# Design review: an antibody Fv against an archaeal response regulator

The target, a response regulator from a Nitrososphaerota archaeon (possibly a single domain of it): MEENGSLKTMIVDDEEDNLSLYKDYLSSKGHQVTSSLTANNIMDEYENTHPDITIIDYKLPGKDGIDAAIELLTKYPSAPILFVTAYDNLNKEILRNHIFENKHIDILLKPVKLIKIETCMFNLVYKDKDSIIPHLRN

The starting Fv, heavy and light variable domains: VH: QVQLVESGGGLIQPGGSLRLSCAVSGFTLSRFLMTWVRQAPGKGLEWVSVIPPGVDTNYADSVVGRFTISRDNSKNTLYLQMNSLRAEDTAVYYCASPDFLSRGRFVLDYWGQGTLVTVSS VL: DIQMTQSPSTLSASVGDRVTITCRASQSIDNYLAWYQQKPGKAPKLLIYDASTLQSGVPSRFSGSGSGTEFTLTISSLQPDDFATYYCQQYYRRSRWTFGQGTKVDIK

This is the structural model for those sequences.
């Protein structure tokens, strides 16, 4: 039996039911999870916790997921970011913005299986950017 | 305290096989990235193979198809199975890992003492 | 694969000298570069990561600089303990690493 590794995970989603679901699942797999309902203090949260991966929804009150990701990647270009969102045009917005070139980012459209979220977390943290970038263009 | 201890090196003829072991203490092997790095006598360091958690292993071109990295979680031990050995595989073999506490997973904070493999006819 | 080329391959220096070692990558690796020190018969020791960040316990006479394709390790005033071989390593590729060929720092 091969166990997966453990990741420090930061999750931002404005729906508390989503946060509870993701946190319960990922914690049960051994991940250390912190969560927030907003991205308004994303940089402070990131710098205080030093997460291995940030999971974020695009549609958030106040600072949205794209703006939060831009803020993180401006200071931490290697930060892995996974969008989990119902917004089906997010890949176009990401491909338009130069700051996302050669970054460790991926998008999952809701509804999504929880095991898929964990698989993408490991891919973003441990795989090369080349395998991620072609996925986004499709 | 983290310790990495390699064993299984020795003298072998070309075409032979050896399995190297790296006994790990101080952390749970399966939760962290592990790697093998080798150094031929009087030469520089060469990355050989890596086993990250949750994704596929990878190998240097010079060893792909001949070497297999693996782990046994019940023994907290990393392995390198080396087949079809060649003279140019003669080296000290190190196991190494990032500092698991710092999450600096891609730089090699911890190294074993190395085990010598000599491939000679 | 990303090739890492160190220069010089060997240098001779005296205690107190300022020593500079360069590492060139065959493509941009941003700041994903580490420096290691190795003494004969010993495993390598991490000195610097992320091009310029000093590892805990490493003397402040060591410094690193650079980004993209050109990187430098500097020893501001060489000490007897610093005669060793130094290696750069790229980790821009998270599962395919390469080392420079090494720079041996010998006593003059």
């Amino acid at each position: 039996m091969e166990e997966n590794g453990s990741l420090k995970t930061m999750i931002v989603d404005d729906e508390e039911d989503n946060l509870s679901l993701y946190k319960d699942y990922l914690s049960s797999k051994g991940h250390q999870v912190t969560s927030s309902l907003t991205a308004n203090n994303i940089m402070d949260e990131y710098e205080n916790t030093h997460p291995d991966i940030t999971i974020i929804d695009y549609k958030l009150p106040g600072k949205d997921g794209i703006d939060a990701a831009i803020e993180l990647l401006t200071k931490y270009p290697s930060a892995p970011i996974l969008f989990v969102t119902a917004y089906d045009n997010l890949n176009k917005e990401i491909l338009r913005n130069h700051i996302f070139e050669n970054k460790h980012i991926d998008i999952l459209l809701k509804p999504v299986k929880l095991i898929k979220i964990e698989t993408c977390m490991f891919n973003l943290v441990y795989k090369d950017k080349d395998s991620i970038i072609p996925h986004l263009r499709n | 305290q983290v310790q990495l201890v390699e064993s299984g090196g020795g003298l072998i003829q070309p075409g032979g096989s050896l399995r190297l072991s790296c006994a790990v203490s101080g952390f749970t092997l399966s939760r962290f990235l592990m790697t093998w790095v080798r150094q031929a006598p009087g030469k520089g360091l060469e990355w050989v193979s890596v086993i990250p958690p949750g994704v596929d292993t990878n190998y240097a071109d010079s060893v792909v198809g001949r070497f297999t990295i693996s782990r046994d979680n019940s023994k907290n031990t990393l392995y390198l199975q080396m087949n079809s050995l060649r003279a140019e595989d003669t080296a000290v073999y190190y196991c190494a890992s990032p500092d698991f506490l710092s999450r600096g997973r891609f730089v090699l904070d911890y190294w074993g003492q190395g085990t010598l493999v000599t491939v000679s006819s | 694969d990303i090739q890492m080329t160190q220069s010089p391959s060997t240098l001779s220096a005296s205690v107190g000298d300022r020593v500079t070692i360069t590492c060139r990558a065959s493509q941009s690796i941003d700041n994903y570069l580490a420096w290691y020190q190795q003494k004969p018969g010993k495993a390598p020791k991490l000195l610097i990561y992320d091009a310029s960040t000093l590892q805990s316990g490493v003397p402040s006479r060591f410094s690193g600089s650079g980004s993209g394709t050109e990187f430098t390790l500097t020893i501001s005033s060489l000490q007897p303990d610093d005669f060793a071989t130094y290696y750069c390593q790229q980790y821009y590729r998270r599962s395919r690493w390469t080392f420079g060929q090494g720079t041996k720092v010998d006593i003059k």

Residues are numbered sequentially along each chain. All structures and binding effects below were computed, and however reasonable they look, none was measured.

The site combined the target's N-terminal region, nearby loops and the end of a helix toward the C-terminus. In the starting model, heavy Leu33, Pro52, Pro53, Val55 and Phe106 gathered around target Tyr126, while heavy Arg103 lay against target Lys8 and Asp52. Light Tyr32 reached target Ser78, light Arg93 formed salt bridges with target Asp128 and Asp130, and light Arg94 hydrogen-bonded to the target backbone. Each mutant was compared with its parent, the best design at that point.

## 1. Heavy L33I

Heavy Leu33, in CDR-H1, rested against target Tyr126. The calculation disfavored isoleucine, and the starting design remained the parent. The mutant could not be placed reliably on the target, so its contacts were unknown. Isoleucine branches closer to the backbone than leucine and may have fitted this spot less well.

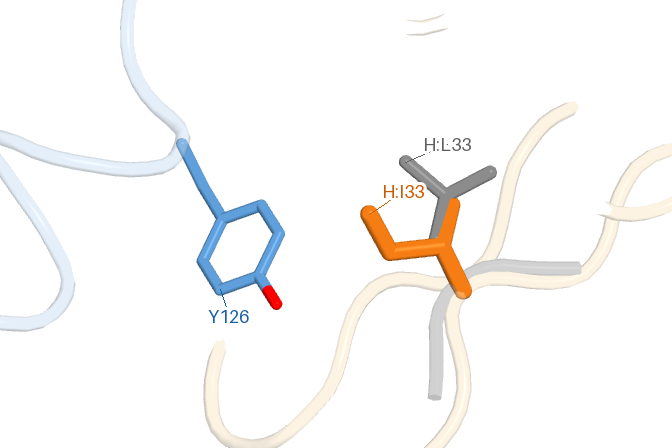
Heavy L33I overlaid on the parent's pose beside Tyr126, with the old side chain gray, the new one orange and target residues blue. Here and below, any dashes link polar atoms that lie close in one sampled model; the discussion ignores those that don't recur across predictions.

## 2. Light Y32E

Light Tyr32, in CDR-L1, lay against target Ser78 and hydrogen-bonded to it. With glutamate there, the modelled interface improved, and this mutant became the parent.

Glu32 kept a hydrogen bond to Ser78 and added a salt bridge with target Lys129. Elsewhere, heavy Arg31 gained a main-chain hydrogen bond with target Ser6, heavy Arg103 bonded to target His50, and heavy Arg105 settled against target Asp52. Shedding the bulky ring may have let the whole Fv seat better; the new charge was not necessarily the cause.

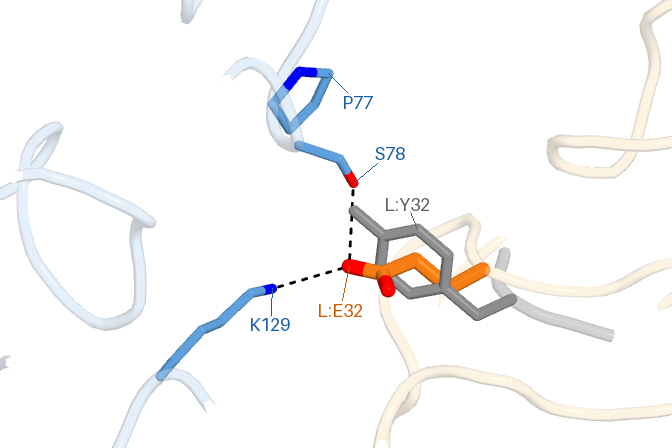
Light Y32E with target Pro77, Ser78 and Lys129.

## 3. Heavy G104T

Heavy Gly104, in CDR-H3, had no lasting contact with the target. Threonine was predicted to stabilize the complex and was carried forward.

Thr104 made no consistent contact either, although heavy Phe100 now met target Gln32 and heavy Phe106 left target Val125. Direct contacts did not explain the gain. Threonine allows fewer backbone conformations than glycine, so it may have steadied the loop.

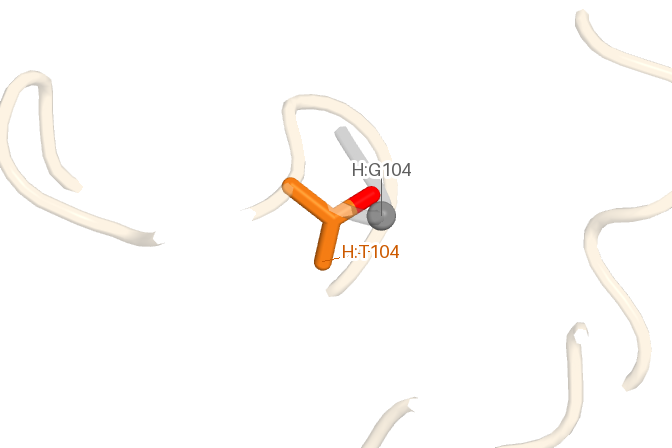
Heavy G104T, with no target residue near enough to be drawn.

## 4. Light R94H

Light Arg94, in CDR-L3, hydrogen-bonded to the backbone of target Ser78 and Val125 and lay against target His104 and Lys127. Its own backbone bonded to target Asp128. Histidine was predicted to diminish binding and was dropped.

His94 preserved the contacts with His104, Val125 and Asp128 but lost Ser78 and Lys127, and heavy Phe100 parted from target Gln32. The shorter side chain probably could not span the target segments that arginine had linked.

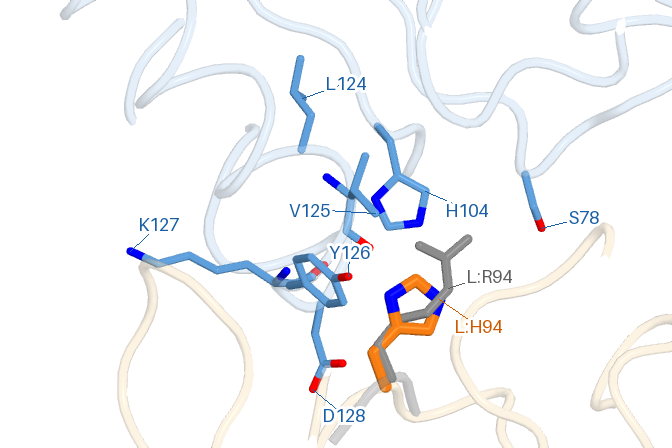
Light R94H with target Ser78, His104 and Leu124 through Asp128.

## 5. Light E32L

In the parent, light Glu32 hydrogen-bonded to target Ser78, while the salt bridge to target Lys129 now came from light Asp30. Leucine left the modelled interface essentially unchanged, and glutamate stayed.

Leu32 only grazed Ser78 and the Asp30 salt bridge disappeared, while heavy Phe106 regained target Val125. Those polar contacts were apparently dispensable or compensated, consistent with the earlier gain having come from removing tyrosine.

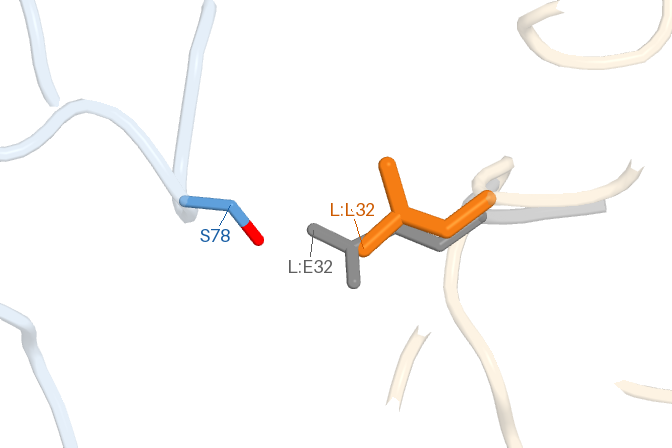
Light E32L beside target Ser78.

## 6. Light R94G

This mutation removed the light-chain arginine side chain that reached target Ser78, His104, Val125 and Lys127. The modelled interface deteriorated sharply, and the parent was retained. No dependable pose emerged. Glycine offers nothing to bridge those residues and may also have loosened CDR-L3.

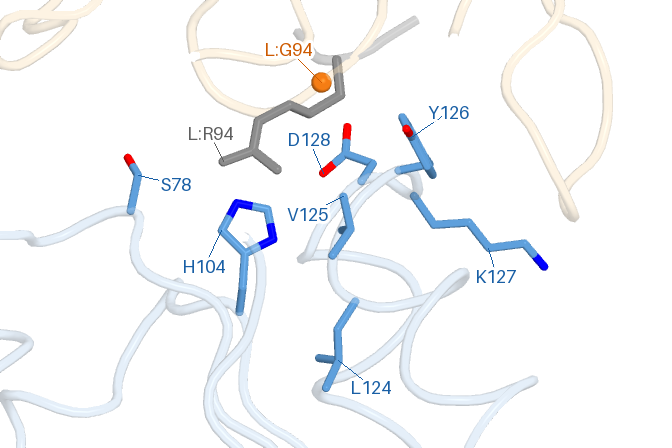
Light R94G with target Ser78, His104 and Leu124 through Asp128.

## 7. Heavy R31K

Heavy Arg31, in CDR-H1, lay against target Ser6 and shared a backbone-to-backbone hydrogen bond with it. By the model, the lysine mutant was about as likely to bind, and it was not adopted. Lys31 kept both interactions, as might be expected when the bond uses the main chain and the replacement is also long and basic.

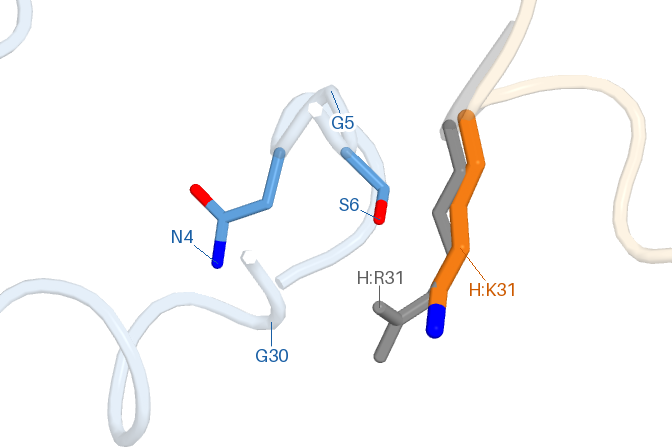
Heavy R31K with target Asn4, Gly5, Ser6 and Gly30.

## 8. Light Y92A

Light Tyr92, in CDR-L3, only brushed target Asp128 and Lys129. The calculation was indifferent to alanine, so the parent stood. Ala92 had no persistent target contact, suggesting that the ring had contributed little in this parent.

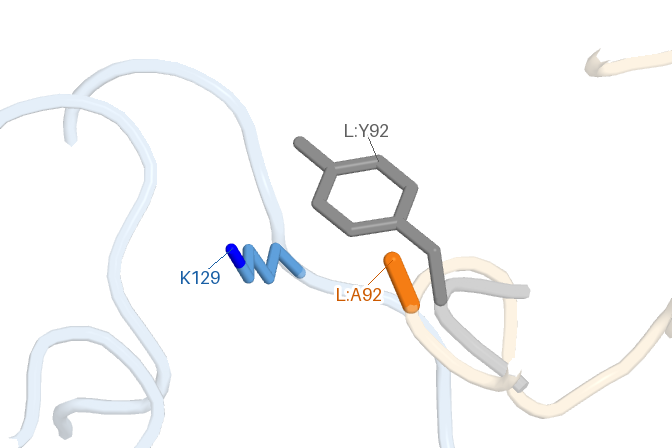
Light Y92A near target Lys129.

## 9. Light R94N

Asparagine replaced light Arg94, which tied the backbone of target Ser78 and Val125 to CDR-L3 and lay along target His104 and Lys127. The mutant was far less likely to bind, by the model, and was set aside. Its placement was too uncertain to assign contacts. Taken with histidine and glycine, this suggested that hydrogen-bonding ability alone was insufficient without arginine's reach or charge.

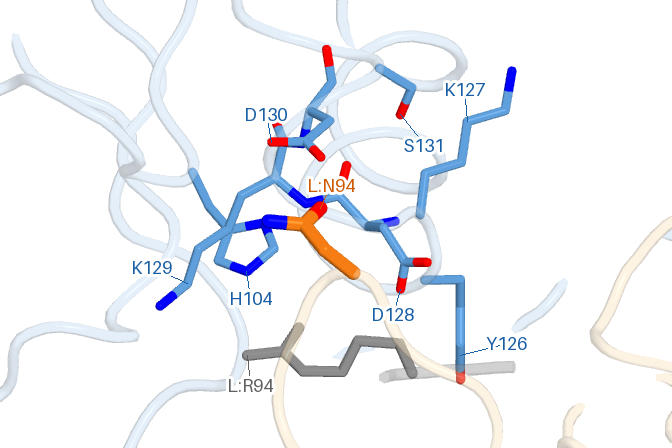
Light R94N overlaid on the parent's pose, with target His104 and Tyr126 through Ser131.

## 10. Light S95K

Light Ser95, in CDR-L3, made only glancing contact with target Asp128. Lysine was predicted to destabilize the complex, and serine was kept.

Lys95 skimmed target Tyr126 and Asp128 without forming a salt bridge. Heavy Phe106 gained contact with target Val125 and light Arg94 with Tyr126, so lost contacts did not account for the result. An unpaired positive charge in an already arginine-rich loop may have been costly.

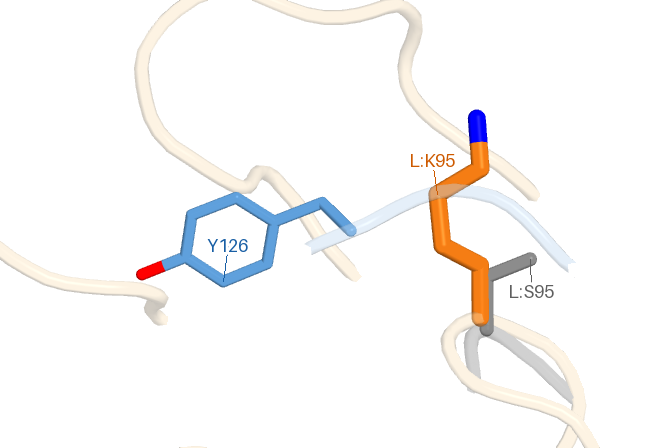
Light S95K beside target Tyr126.

## 11. Heavy F106L

Heavy Phe106, in CDR-H3, was part of the cluster around target Tyr126. Leucine was predicted to boost binding, and the mutant became the parent.

Leu106 still pressed against Tyr126. Light Arg94 now did so too, and light Glu32 closed up against target Ser78. The smaller hydrophobic side chain probably preserved the packing while making room for the light chain to approach.

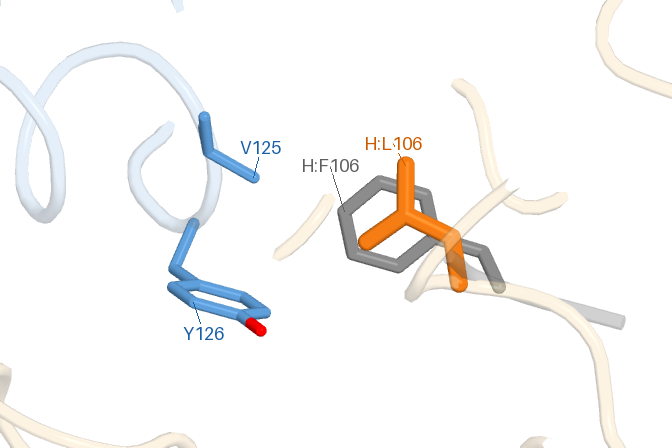
Heavy F106L with target Val125 and Tyr126.

## 12. Heavy R103I

Heavy Arg103, in CDR-H3, lay against target His50 and hydrogen-bonded to it. Isoleucine was disfavored by the calculation and was not kept.

Ile103 still touched His50 but could not make the side-chain hydrogen bond, which was the likely cost. Heavy Arg105 no longer sat close to the like charge of target Lys8, but any relief from that was evidently too small.

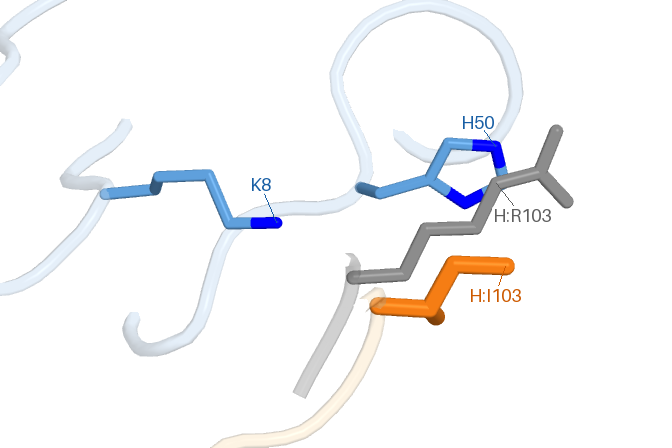
Heavy R103I with target Lys8 and His50.

## 13. Heavy P53E

Heavy Pro53, in CDR-H2, nestled against target Gly5 and Tyr126. Glutamate was predicted to destabilize the complex severely, leaving the parent in place.

Glu53 hydrogen-bonded to target Ser6 and touched Ser6 and Phe122, but both of proline's contacts were gone. Heavy Arg31 lost its packing against Ser6, while heavy Phe100 picked up target Gly5. A flexible, charged residue was probably a poor substitute for a rigid, nonpolar ring in this hydrophobic cluster.

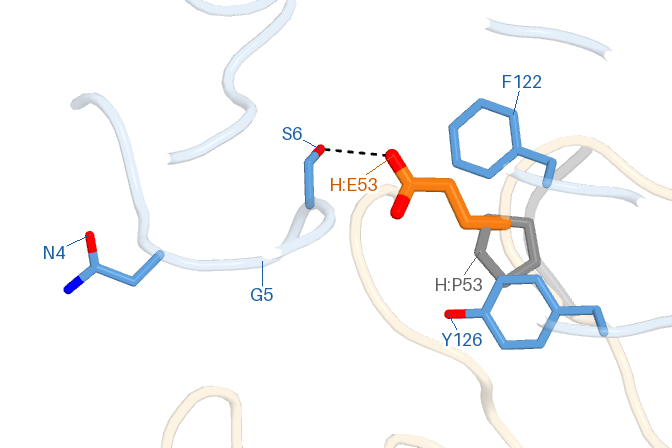
Heavy P53E with target Asn4, Gly5, Ser6, Phe122 and Tyr126.

## 14. Heavy L33I

The first mutation was repeated in the current parent, where heavy Leu33 still met target Tyr126. The modelled interface deteriorated, and leucine was retained. This time Ile33 could be placed and did contact Tyr126, so the contacts alone did not explain the loss. The same result in both backgrounds suggested a preference for leucine's shape.

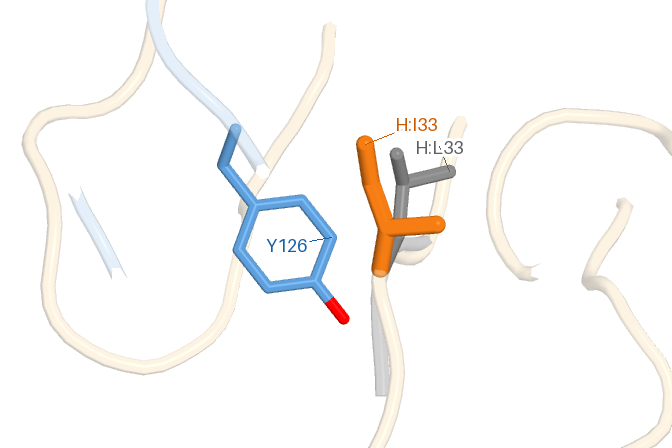
Heavy L33I beside target Tyr126.

## The final design and what the target wants

The best design combined light Y32E with heavy G104T+F106L: VH: QVQLVESGGGLIQPGGSLRLSCAVSGFTLSRFLMTWVRQAPGKGLEWVSVIPPGVDTNYADSVVGRFTISRDNSKNTLYLQMNSLRAEDTAVYYCASPDFLSRTRLVLDYWGQGTLVTVSS VL: DIQMTQSPSTLSASVGDRVTITCRASQSIDNELAWYQQKPGKAPKLLIYDASTLQSGVPSRFSGSGSGTEFTLTISSLQPDDFATYYCQQYYRRSRWTFGQGTKVDIK

The calculation strongly favored it over the start, although its interface was predicted with only moderate confidence.

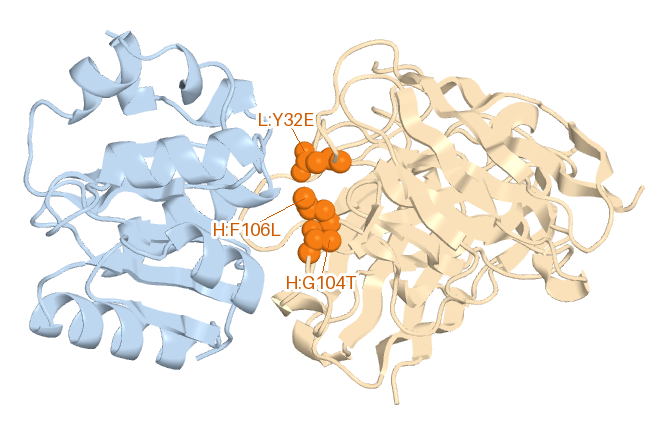
The final complex, with the target pale blue, the binder pale orange and the side chains changed from the start as orange spheres.

The predictions favored a close, nonpolar fit around target Tyr126, supplied by heavy Leu33, Pro52, Pro53, Val55 and Leu106. Leucine was preferred to isoleucine at heavy 33 and to phenylalanine at heavy 106. Heavy Pro52 and Val55 were never varied.

Around that core, the model favored long polar side chains at particular positions. Light Arg94, which finally contacted target His104 and Val125 through Asp128, tolerated none of the replacements tried, and heavy Arg103 was preferred for its apparent bond to target His50. Salt bridges from light Asp30, light Arg93 and heavy Arg105 to target Lys129, Asp128 and Asp52, respectively, were present but not directly tested. Threonine was favored over glycine at heavy 104, seemingly indirectly.

There was latitude at light 32, where glutamate outdid tyrosine and leucine matched glutamate, and at heavy 31, where lysine served as well as arginine. Light 92 accepted alanine, though that test preceded the hydrogen bond Tyr92 made to target Lys129 in the final model. The predictions argued most strongly against shortening light Arg94 or putting an acid at heavy 53, and also against lysine at light 95 and isoleucine at heavy 33 or 103.